The starting design is a 67-residue helical minibinder, modelled against a prophage protein from Bacillota.

Target sequence, possibly one domain of the protein: MAYEVKLTIKGEEIPFKRTETPFFKDTTRALILQQHQVKMWGKKDGPTDEDLMNNEKDVANFASSFFNNQFTAKDFIDGAHSESTIAISKIIDECLGSSDPDDSDKTKSKK

Starting binder: SRSMAQLQAYLPLKRMARFLKKLAEKDPSKEGDYRALAAALDAKDLEKARQILHKNKEAFIDYVRSQ

A model of the two together, with the target as the first chain:
Amino acid sequence: MAYEVKLTIKGEEIPFKRTETPFFKDTTRALILQQHQVKMWGKKDGPTDEDLMNNEKDVANFASSFFNNQFTAKDFIDGAHSESTIAISKIIDECLGSSDPDDSDKTKSKK
Amino acid sequence: SRSMAQLQAYLPLKRMARFLKKLAEKDPSKEGDYRALAAALDAKDLEKARQILHKNKEAFIDYVRSQ
């Protein structure tokens, strides 16, 4: 299955694609990102401003790396919109084996 | 489409709820917290969702690292 993310670059919406399923390096990067997000969202008083800025960079770096550097992290930060963010979140979910059960239809109830 | 601020918090918390579901399958003592987290996310109560994550932070990190 192909993966796709769209970014607005210099006023044009450009689709970027990848066909390979996640490699070991992609799962490692997703795990590191997940640990950072658990720590920041799990804080007693919630994430700090710095946490939110670092998370933006972490997600952008993950996206850039997953798509084989076809775009930079800055390109992602500058050009990603809501659908781009949703696409990357689904890719992170796949790398971690945490896809929504309703999407797979392999489990009929919450386990 | 959703606002970027809502997605920035909601998407990671929803992923963590899926992980808590998997943890609860191996450790039934976590099922109540999974259901509470899922309910908080359905209600868009992100503060409650965060509190449940805070309670379970170390278990999440341990589970993720065991993968």
């Amino acid at each position: 299955m192909a993966y796709e993310v769209k970014l607005t670059i210099k006023g044009e919406e450009i689709p970027f694609k990848r066909t390979e399923t996640p490699f070991f390096k992609d799962t490692t990067r997703a795990l590191i990102l997940q640990q950072h997000q658990v720590k920041m969202w799990g804080k007693k008083d919630g994430p700090t401003d710095e946490d939110l800025m670092n998370n933006e960079k972490d997600v952008a770096n993950f996206a850039s790396s997953f798509f084989n550097n076809q775009f930079t992290a800055k390109d992602f930060i500058d050009g990603a919109h809501s659908e781009s963010t949703i696409a990357i979140s689904k890719i992170i979910d796949e790398c971690l084996g945490s896809s929504d059960p309703d999407d797979s239809d392999k489990t009929k109830s919450k386990k | 489409s959703r606002s970027m601020a809502q997605l920035q918090a909601y998407l990671p918390l929803k992923r963590m709820a899926r992980f808590l579901k998997k943890l609860a399958e191996k450790d039934p003592s976590k099922e109540g917290d999974y259901r509470a987290l899922a309910a908080a996310l359905d209600a868009k109560d992100l503060e409650k969702a965060r509190q449940i994550l805070h309670k379970n932070k170390e278990a999440f990190i341990d589970y993720v690292r065991s993968q």

The binder rests on its first and third helices. Helix 1 lays M4, L7 and L11 along the target's H81 to S89 stretch, points R15 and R18 at the target's D93, and sets M16 against the target helix bearing Q34, Q37, V38 and W41. Helix 3 follows that same target helix and reaches the loop beyond it.

All structures and outcomes here are computed, not measured: each change in binding reflects how a prediction model rates the variant's interface. Every step mutates the parent, meaning the best design so far, and is compared with it.

## Step 1: R65Y

On helix 3, the binder's R65 hydrogen-bonds to the target's Q35, close to the like charge of target K39. R65Y against the parent is a predicted tie, so the parent stays. The tyrosine rests against Q35, and relief from charge repulsion may offset the lost hydrogen bond.

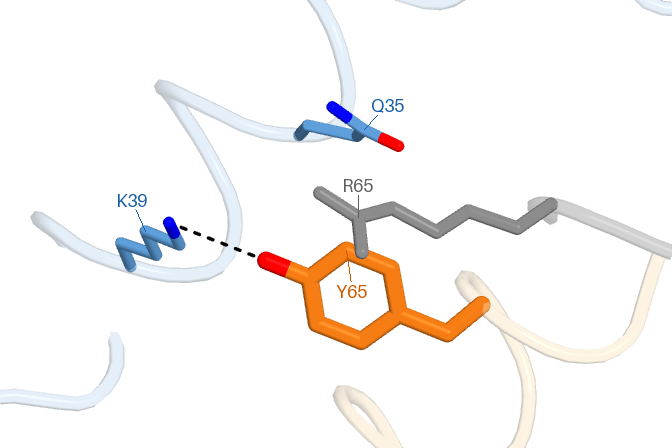
R65Y, with the old side chain in gray, the new one in orange and the target's Q35 and K39 in blue. These views use one predicted model apiece and draw its polar contacts as dashes; only those that persist from model to model count as bonds in the text.

## Step 2: R15V

R15, on helix 1, hydrogen-bonds to the target's Q34 and Q37, lies against I92 and forms a salt bridge with D93. The R15V variant's predicted grip is far looser than before, and it is set aside. The model cannot place this binder reliably. A short, uncharged valine presumably has no way to link those polar groups as arginine does.

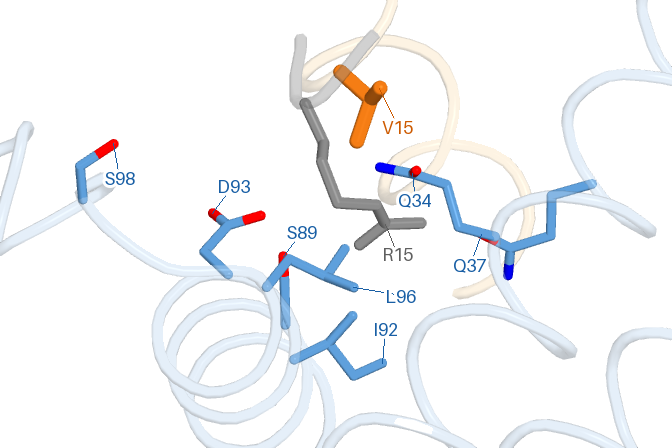
R15V among target residues including Q34, Q37, I92 and D93.

## Step 3: L11T and K21D

Both mutations fall on helix 1, where L11 nestles against the target's T85, I86 and S89, and K21 has no consistent partner. The modelled effect on the binder's hold: looser, so neither is kept. No dependable pose emerges. Threonine may be too small and polar for leucine's patch, but the charge reversal at binder position 21 could also contribute.

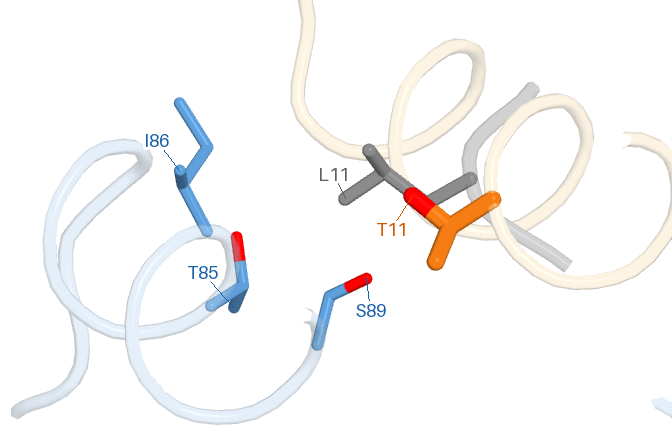
L11T beside the target's T85, I86 and S89.

## Step 4: L53V

L53, on helix 3, presses against the target's W41 and G42. For the L53V variant, binding is predicted to improve, and it becomes the parent. Valine only grazes the target's V38, W41 and G42. Less contact can be useful: a smaller side chain may let the rest of the helix settle more comfortably around the bulky tryptophan.

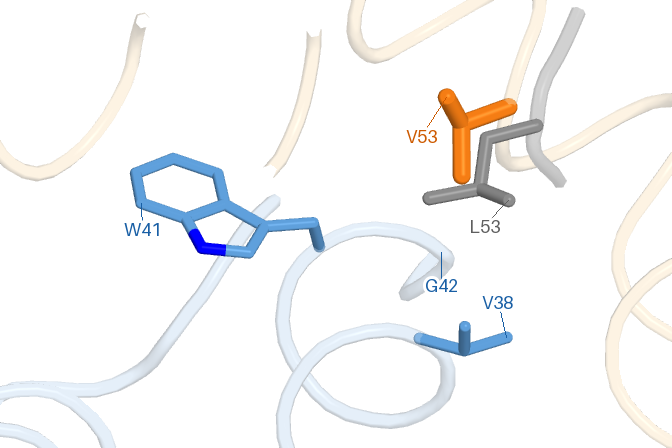
L53V facing the target's V38, W41 and G42.

## Step 5: R15K and V64S

The binder's R15 now hydrogen-bonds to target S89 in addition to its earlier contacts, while V64 on helix 3 leans on target Q34. Between this double mutant and the parent, the predicted advantage goes to the parent. The variant's placement is uncertain. Lysine keeps the charge but lacks arginine's broad, forked hydrogen-bonding group, a plausible cause that cannot be separated from the effect of V64S.

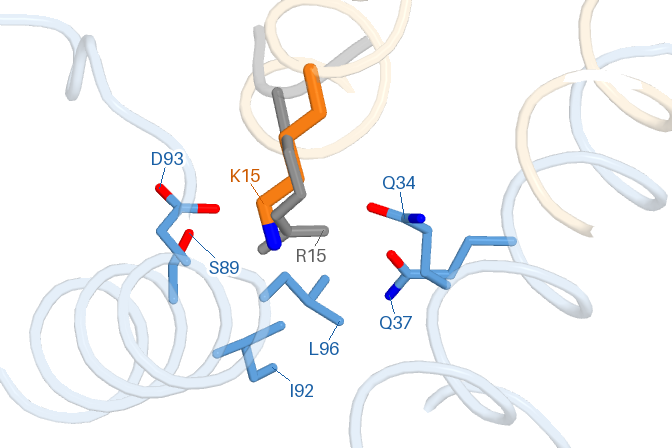
R15K with target residues including Q34, Q37, S89 and D93.

## Step 6: I61L

In the parent, I61 on helix 3 touches the target's K39. The I61L variant's computed grip is tighter than before, and the mutation is carried forward. Leucine reaches the target's V38 as well as K39. The two side chains are the same size, so the gain likely comes from shape, perhaps helped by leucine's greater preference for helices.

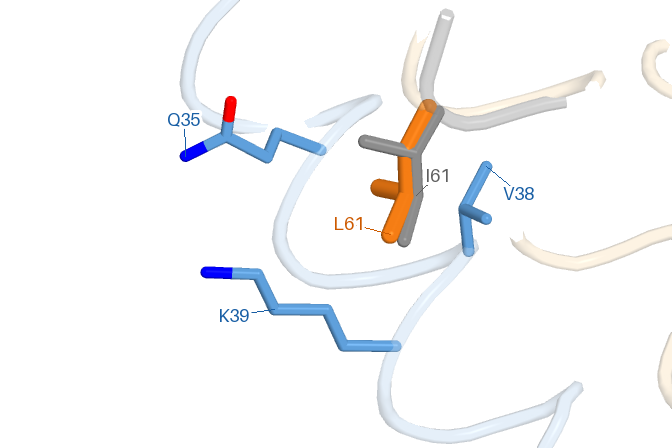
I61L near the target's Q35, V38 and K39.

## Step 7: M16Y

M16, on helix 1, fits among the target's Q37, V38 and W41. Changing it to tyrosine leaves the modelled hold much looser, so methionine stays. Tyrosine retains those partners, adds the target's Q34 and hydrogen-bonds to the backbone of Q37 and V38, while binder F19 loses target S98. Despite the added contacts, a rigid ring may sit poorly where flexible methionine can adapt.

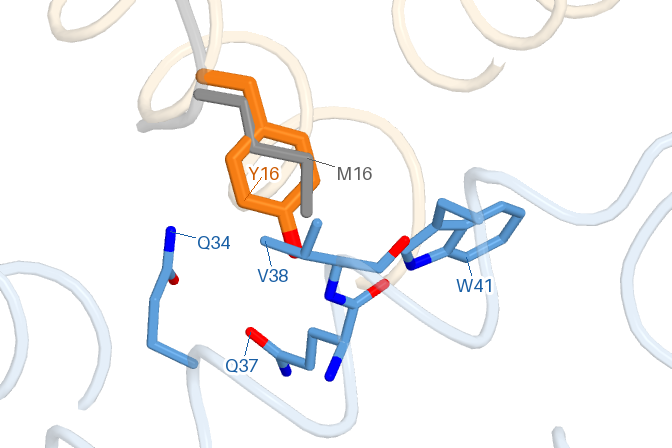
M16Y against the target's Q34, Q37, V38 and W41.

## Step 8: M4R and L61H

M4, early in helix 1, lies on the target's H81 and S82, and binder L61 covers target V38 and K39. With M4R and L61H, binding is expected to deteriorate, and both are dropped. The arginine finds no lasting partner and the histidine just brushes V38. Target W41 also gains contact with binder V53 and loses it with P12. Lost nonpolar packing at either mutated site could be responsible.

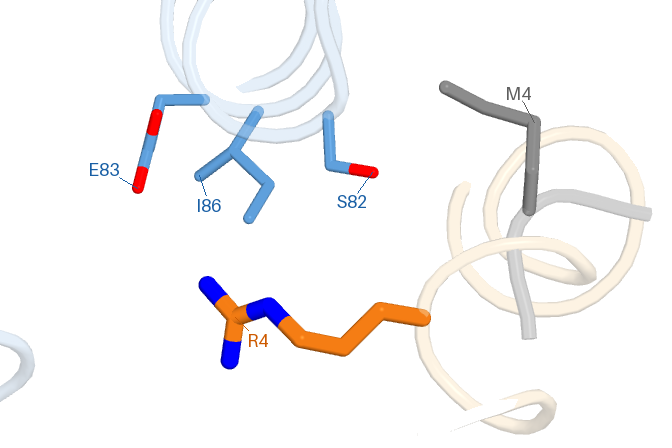
M4R near the target's S82, E83 and I86, with the old binder laid onto the new pose.

## Step 9: L7I and K57E

L7 on helix 1 meets the target's S82 and I86, and K57 on helix 3 lies across target G42. Set against this pair of mutations, the parent has a large predicted advantage. Isoleucine trades target I86 for T85, glutamate only skims target V38, K39 and G42, and binder L61 picks up target Q35. Shifted packing or the reversed charge may be at fault, but neither is tested alone.

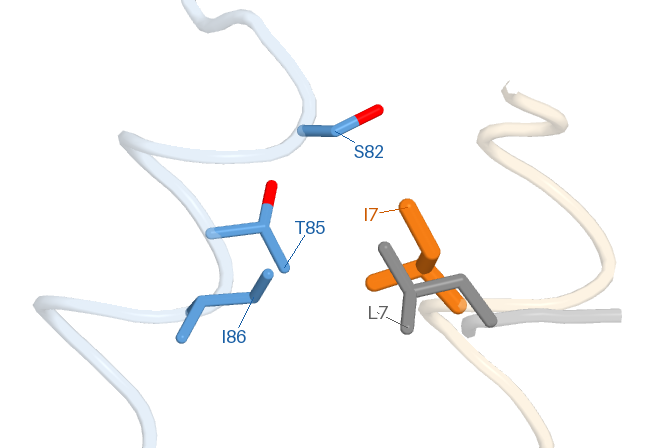
L7I alongside the target's S82, T85 and I86.

## Step 10: R2M and A38K

Neither R2, in the binder's opening loop, nor A38, on helix 2, keeps in touch with the target in the parent. With R2M and A38K, the predicted grip is far tighter, making this the new parent. The new side chains have no regular target partners either, so contacts do not explain the gain, and neither mutation can claim it alone.

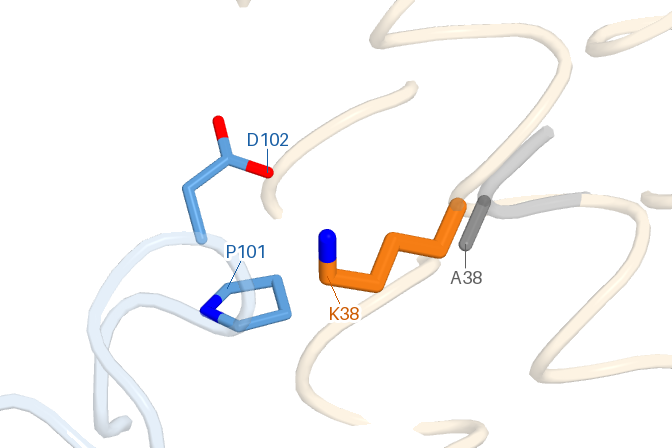
A38K shown with the target's P101 and D102.

## Step 11: M16Q and Q67R

The binder's M16 sits among target Q37, V38 and W41, and its last residue, Q67, touches target L31. The computed effect of M16Q with Q67R: a looser hold, so the parent stands. Glutamine keeps only V38, while the arginine hydrogen-bonds to the backbone of target L96. A polar amide probably covers W41 less well than methionine, although the altered tail may matter too.

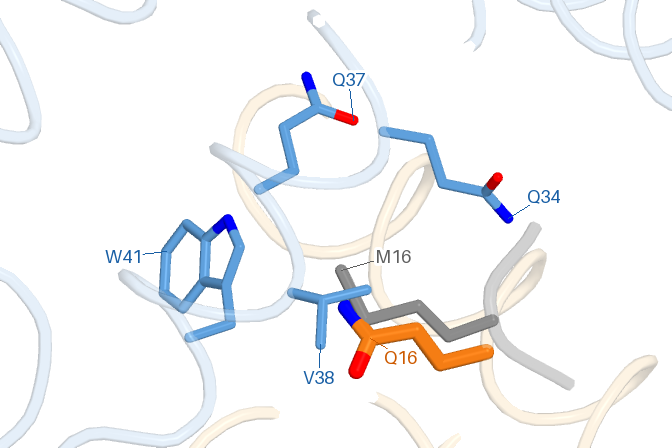
M16Q beside the target's Q34, Q37, V38 and W41.

## Step 12: L7F and L11K

L7 and L11, a turn apart on helix 1, together cover the target's S82, T85, I86 and S89. For the L7F and L11K variant, predicted binding deteriorates sharply, and both leucines stay. The model settles on no trustworthy arrangement. A bulky ring could crowd this patch, and burying a charge near I86 would likely be costly.

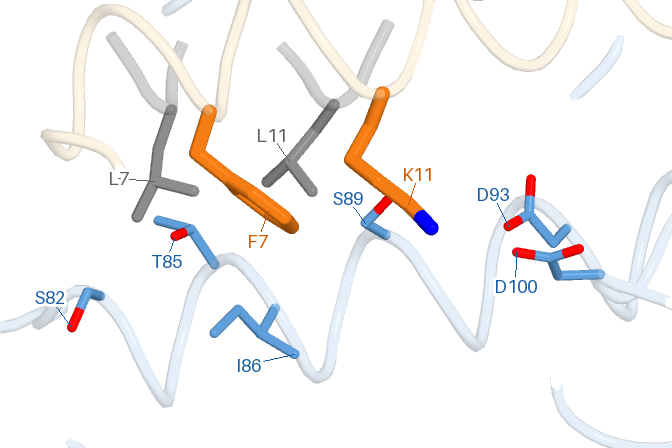
L7F and L11K with target residues including S82, T85, I86 and S89.

## Step 13: L11H

Here binder L11 changes alone, at its seat on the target's T85, I86 and S89. L11H versus the parent: the modelled advantage lies with the parent. Histidine keeps I86 and S89 but loses T85. Elsewhere, binder L7 leaves target I86, and binder K14 meets target D103. The flat, polar ring seems to disturb a patch better served by an aliphatic side chain.

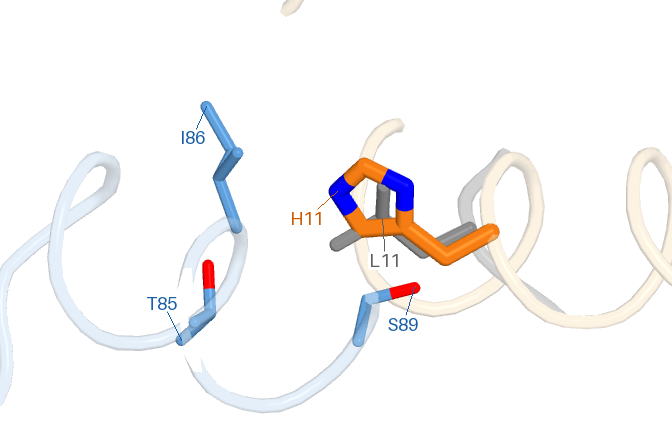
L11H facing the target's T85, I86 and S89.

## Step 14: A17L and K57A

A17 on helix 1 has no persistent target contact, while binder K57 rests on target G42. The double mutant's predicted grip is much looser, and it goes no further. Alanine still touches G42, the leucine finds no partner, and binder Q67 loses target L31. These small shifts hardly explain so large a drop. K57 was also replaced in step 9, which hints that lysine matters without proving it.

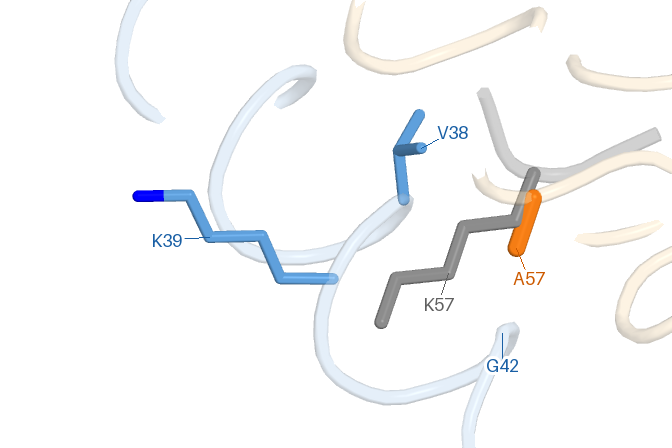
K57A near the target's V38, K39 and G42.

## Step 15: L11V and F60N

Binder L11 spans target T85, I86 and S89, and F60 on helix 3 touches target V38. With L11V and F60N, the modelled hold is neither tighter nor looser, so the parent is retained. Valine keeps only S89, and asparagine still meets V38. Binder F19 gains target V38, binder L61 gains target Q35, and R15 swaps its hydrogen bond to target Q37 for one to the S89 backbone. These adjustments may compensate for the smaller side chains.

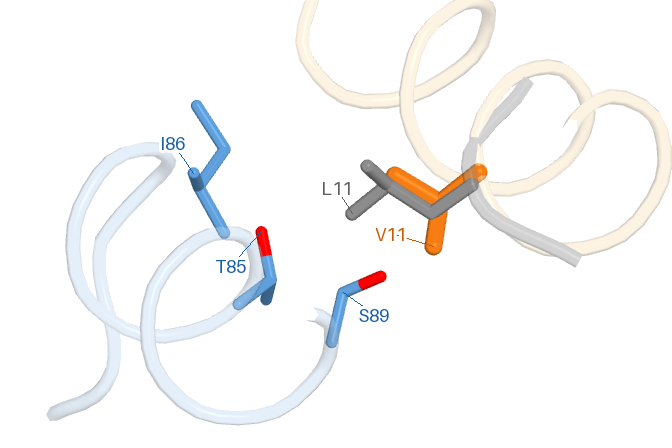
L11V next to the target's T85, I86 and S89.

## Step 16: R18K and L61F

R18 on helix 1 forms salt bridges with the target's D93 and D100, and binder L61 lies against target V38 and K39. For this variant, binding is predicted to weaken, and neither mutation is kept. Lysine holds on to D93 but loses D100, hydrogen-bonding to the backbone of target S98 instead. Phenylalanine keeps leucine's partners. Either lysine's shorter reach or the ring's bulk could account for the decline.

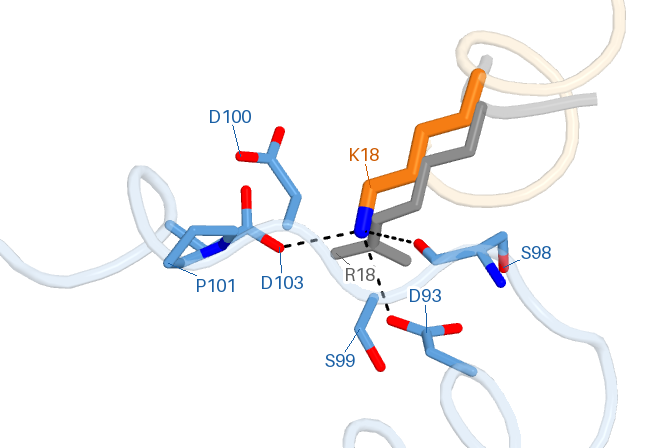
R18K with target residues including D93, S98 and D100.

## Step 17: M4Q

The binder's M4 lies on the target's H81 and S82, at one end of the interface. M4Q and the parent come out about level in computed binding, so methionine remains. Glutamine hydrogen-bonds to the backbone of target A80, suggesting that a polar contact can stand in for packing at this edge.

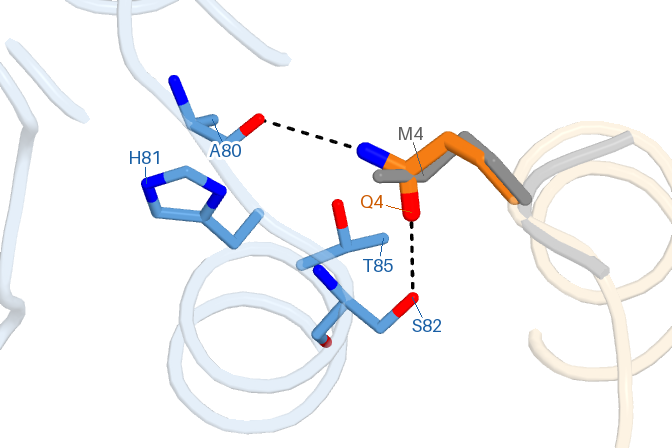
M4Q beside the target's A80, H81, S82 and T85.

## Step 18: M16Q and R18K

On helix 1, M16 contacts the target's Q37, V38 and W41, while binder R18 pairs with target D93 and D100. The predicted grip with both mutations is looser than before, and the parent carries on. Glutamine again keeps only V38, and lysine retains D93 and touches target S98 but misses D100. Both losses recur from earlier steps, and either could explain the result.

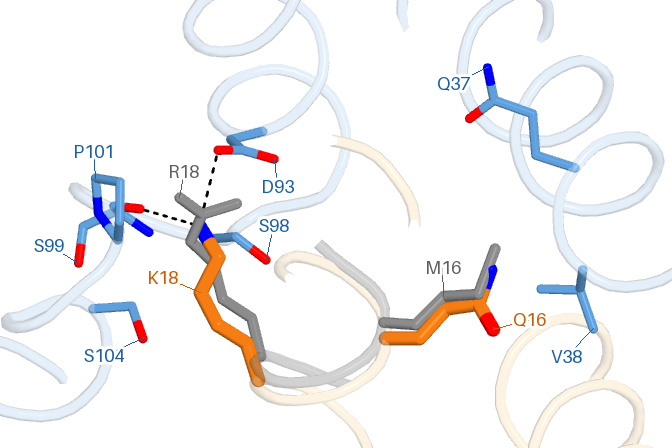
M16Q and R18K with target residues including Q37, V38, D93 and S98.

## Step 19: L23I and F60L

L23 on helix 1 makes no sustained contact with the target, and binder F60 leans on target V38. The expected effect of L23I with F60L: a tighter hold, so both are kept. The isoleucine stays out of the interface and the leucine still meets V38. The unchanged partners leave the gain unexplained, though a better fit within the binder is possible.

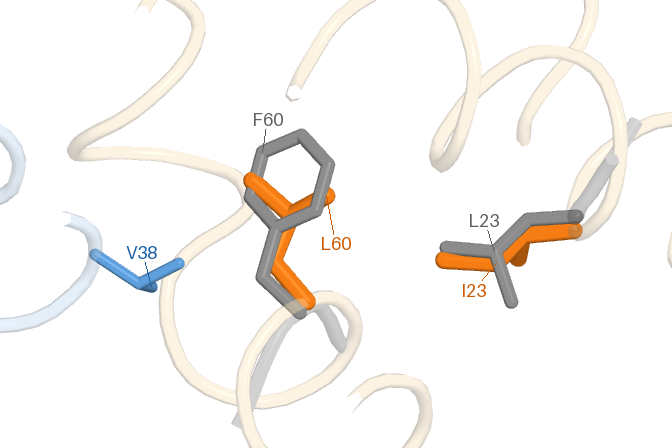
F60L and L23I shown with the target's V38.

## What this target wants

The best design overall is the step 19 variant, which carries R2M, L23I, A38K, L53V, F60L and I61L. Its interface is modelled with confidence, and its predicted binding is far better than the starting design's.

Final binder: SMSMAQLQAYLPLKRMARFLKKIAEKDPSKEGDYRALKAALDAKDLEKARQIVHKNKEALLDYVRSQ

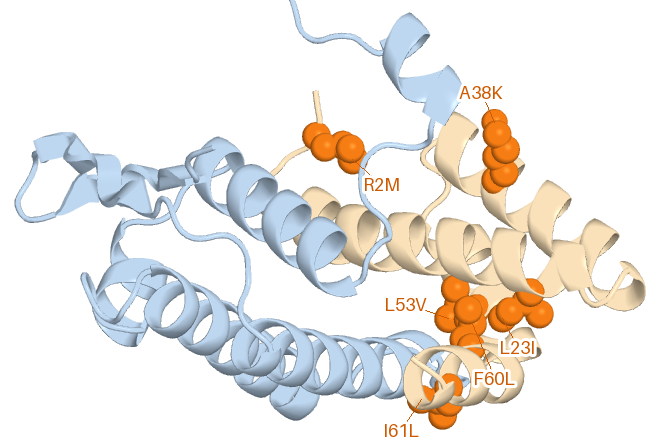
The whole final complex, with the target in pale blue, the binder in pale orange and the side chains that differ from the start as orange spheres.

The predictions favor arginine at binder position 15, where it ties the target's Q34 and Q37 to S89 and D93, and flexible methionine at 16, against the target's Q37, V38 and W41. Nearby, they favor leucines at 7 and 11 over the target's S82 to S89 surface, although valine at 11 is tolerated alongside F60N. Binder position 4 is more forgiving, accepting methionine or glutamine.

On helix 3, modest aliphatic side chains suit the target surface from V38 to G42: valine at 53, leucine at 61 and, on paired evidence only, leucine at 60. The binder's R18 and K57 look worth keeping, though neither is changed alone. Its R50 and H54 hydrogen-bond to the target's backbone from G42 to K44 but are never varied. The R2M and A38K pair is strongly favored for reasons the contacts do not reveal.

The clearest things to avoid, by these predictions, are valine at 15, tyrosine at 16 and histidine at 11, each costly by itself. Paired mutations also cast doubt on lysine at 15, glutamine at 16, other polar residues at 11 and rings at 61. Around the central arginine, the modelled interface favors nonpolar side chains that fit the available space over larger ones that simply touch more of the target.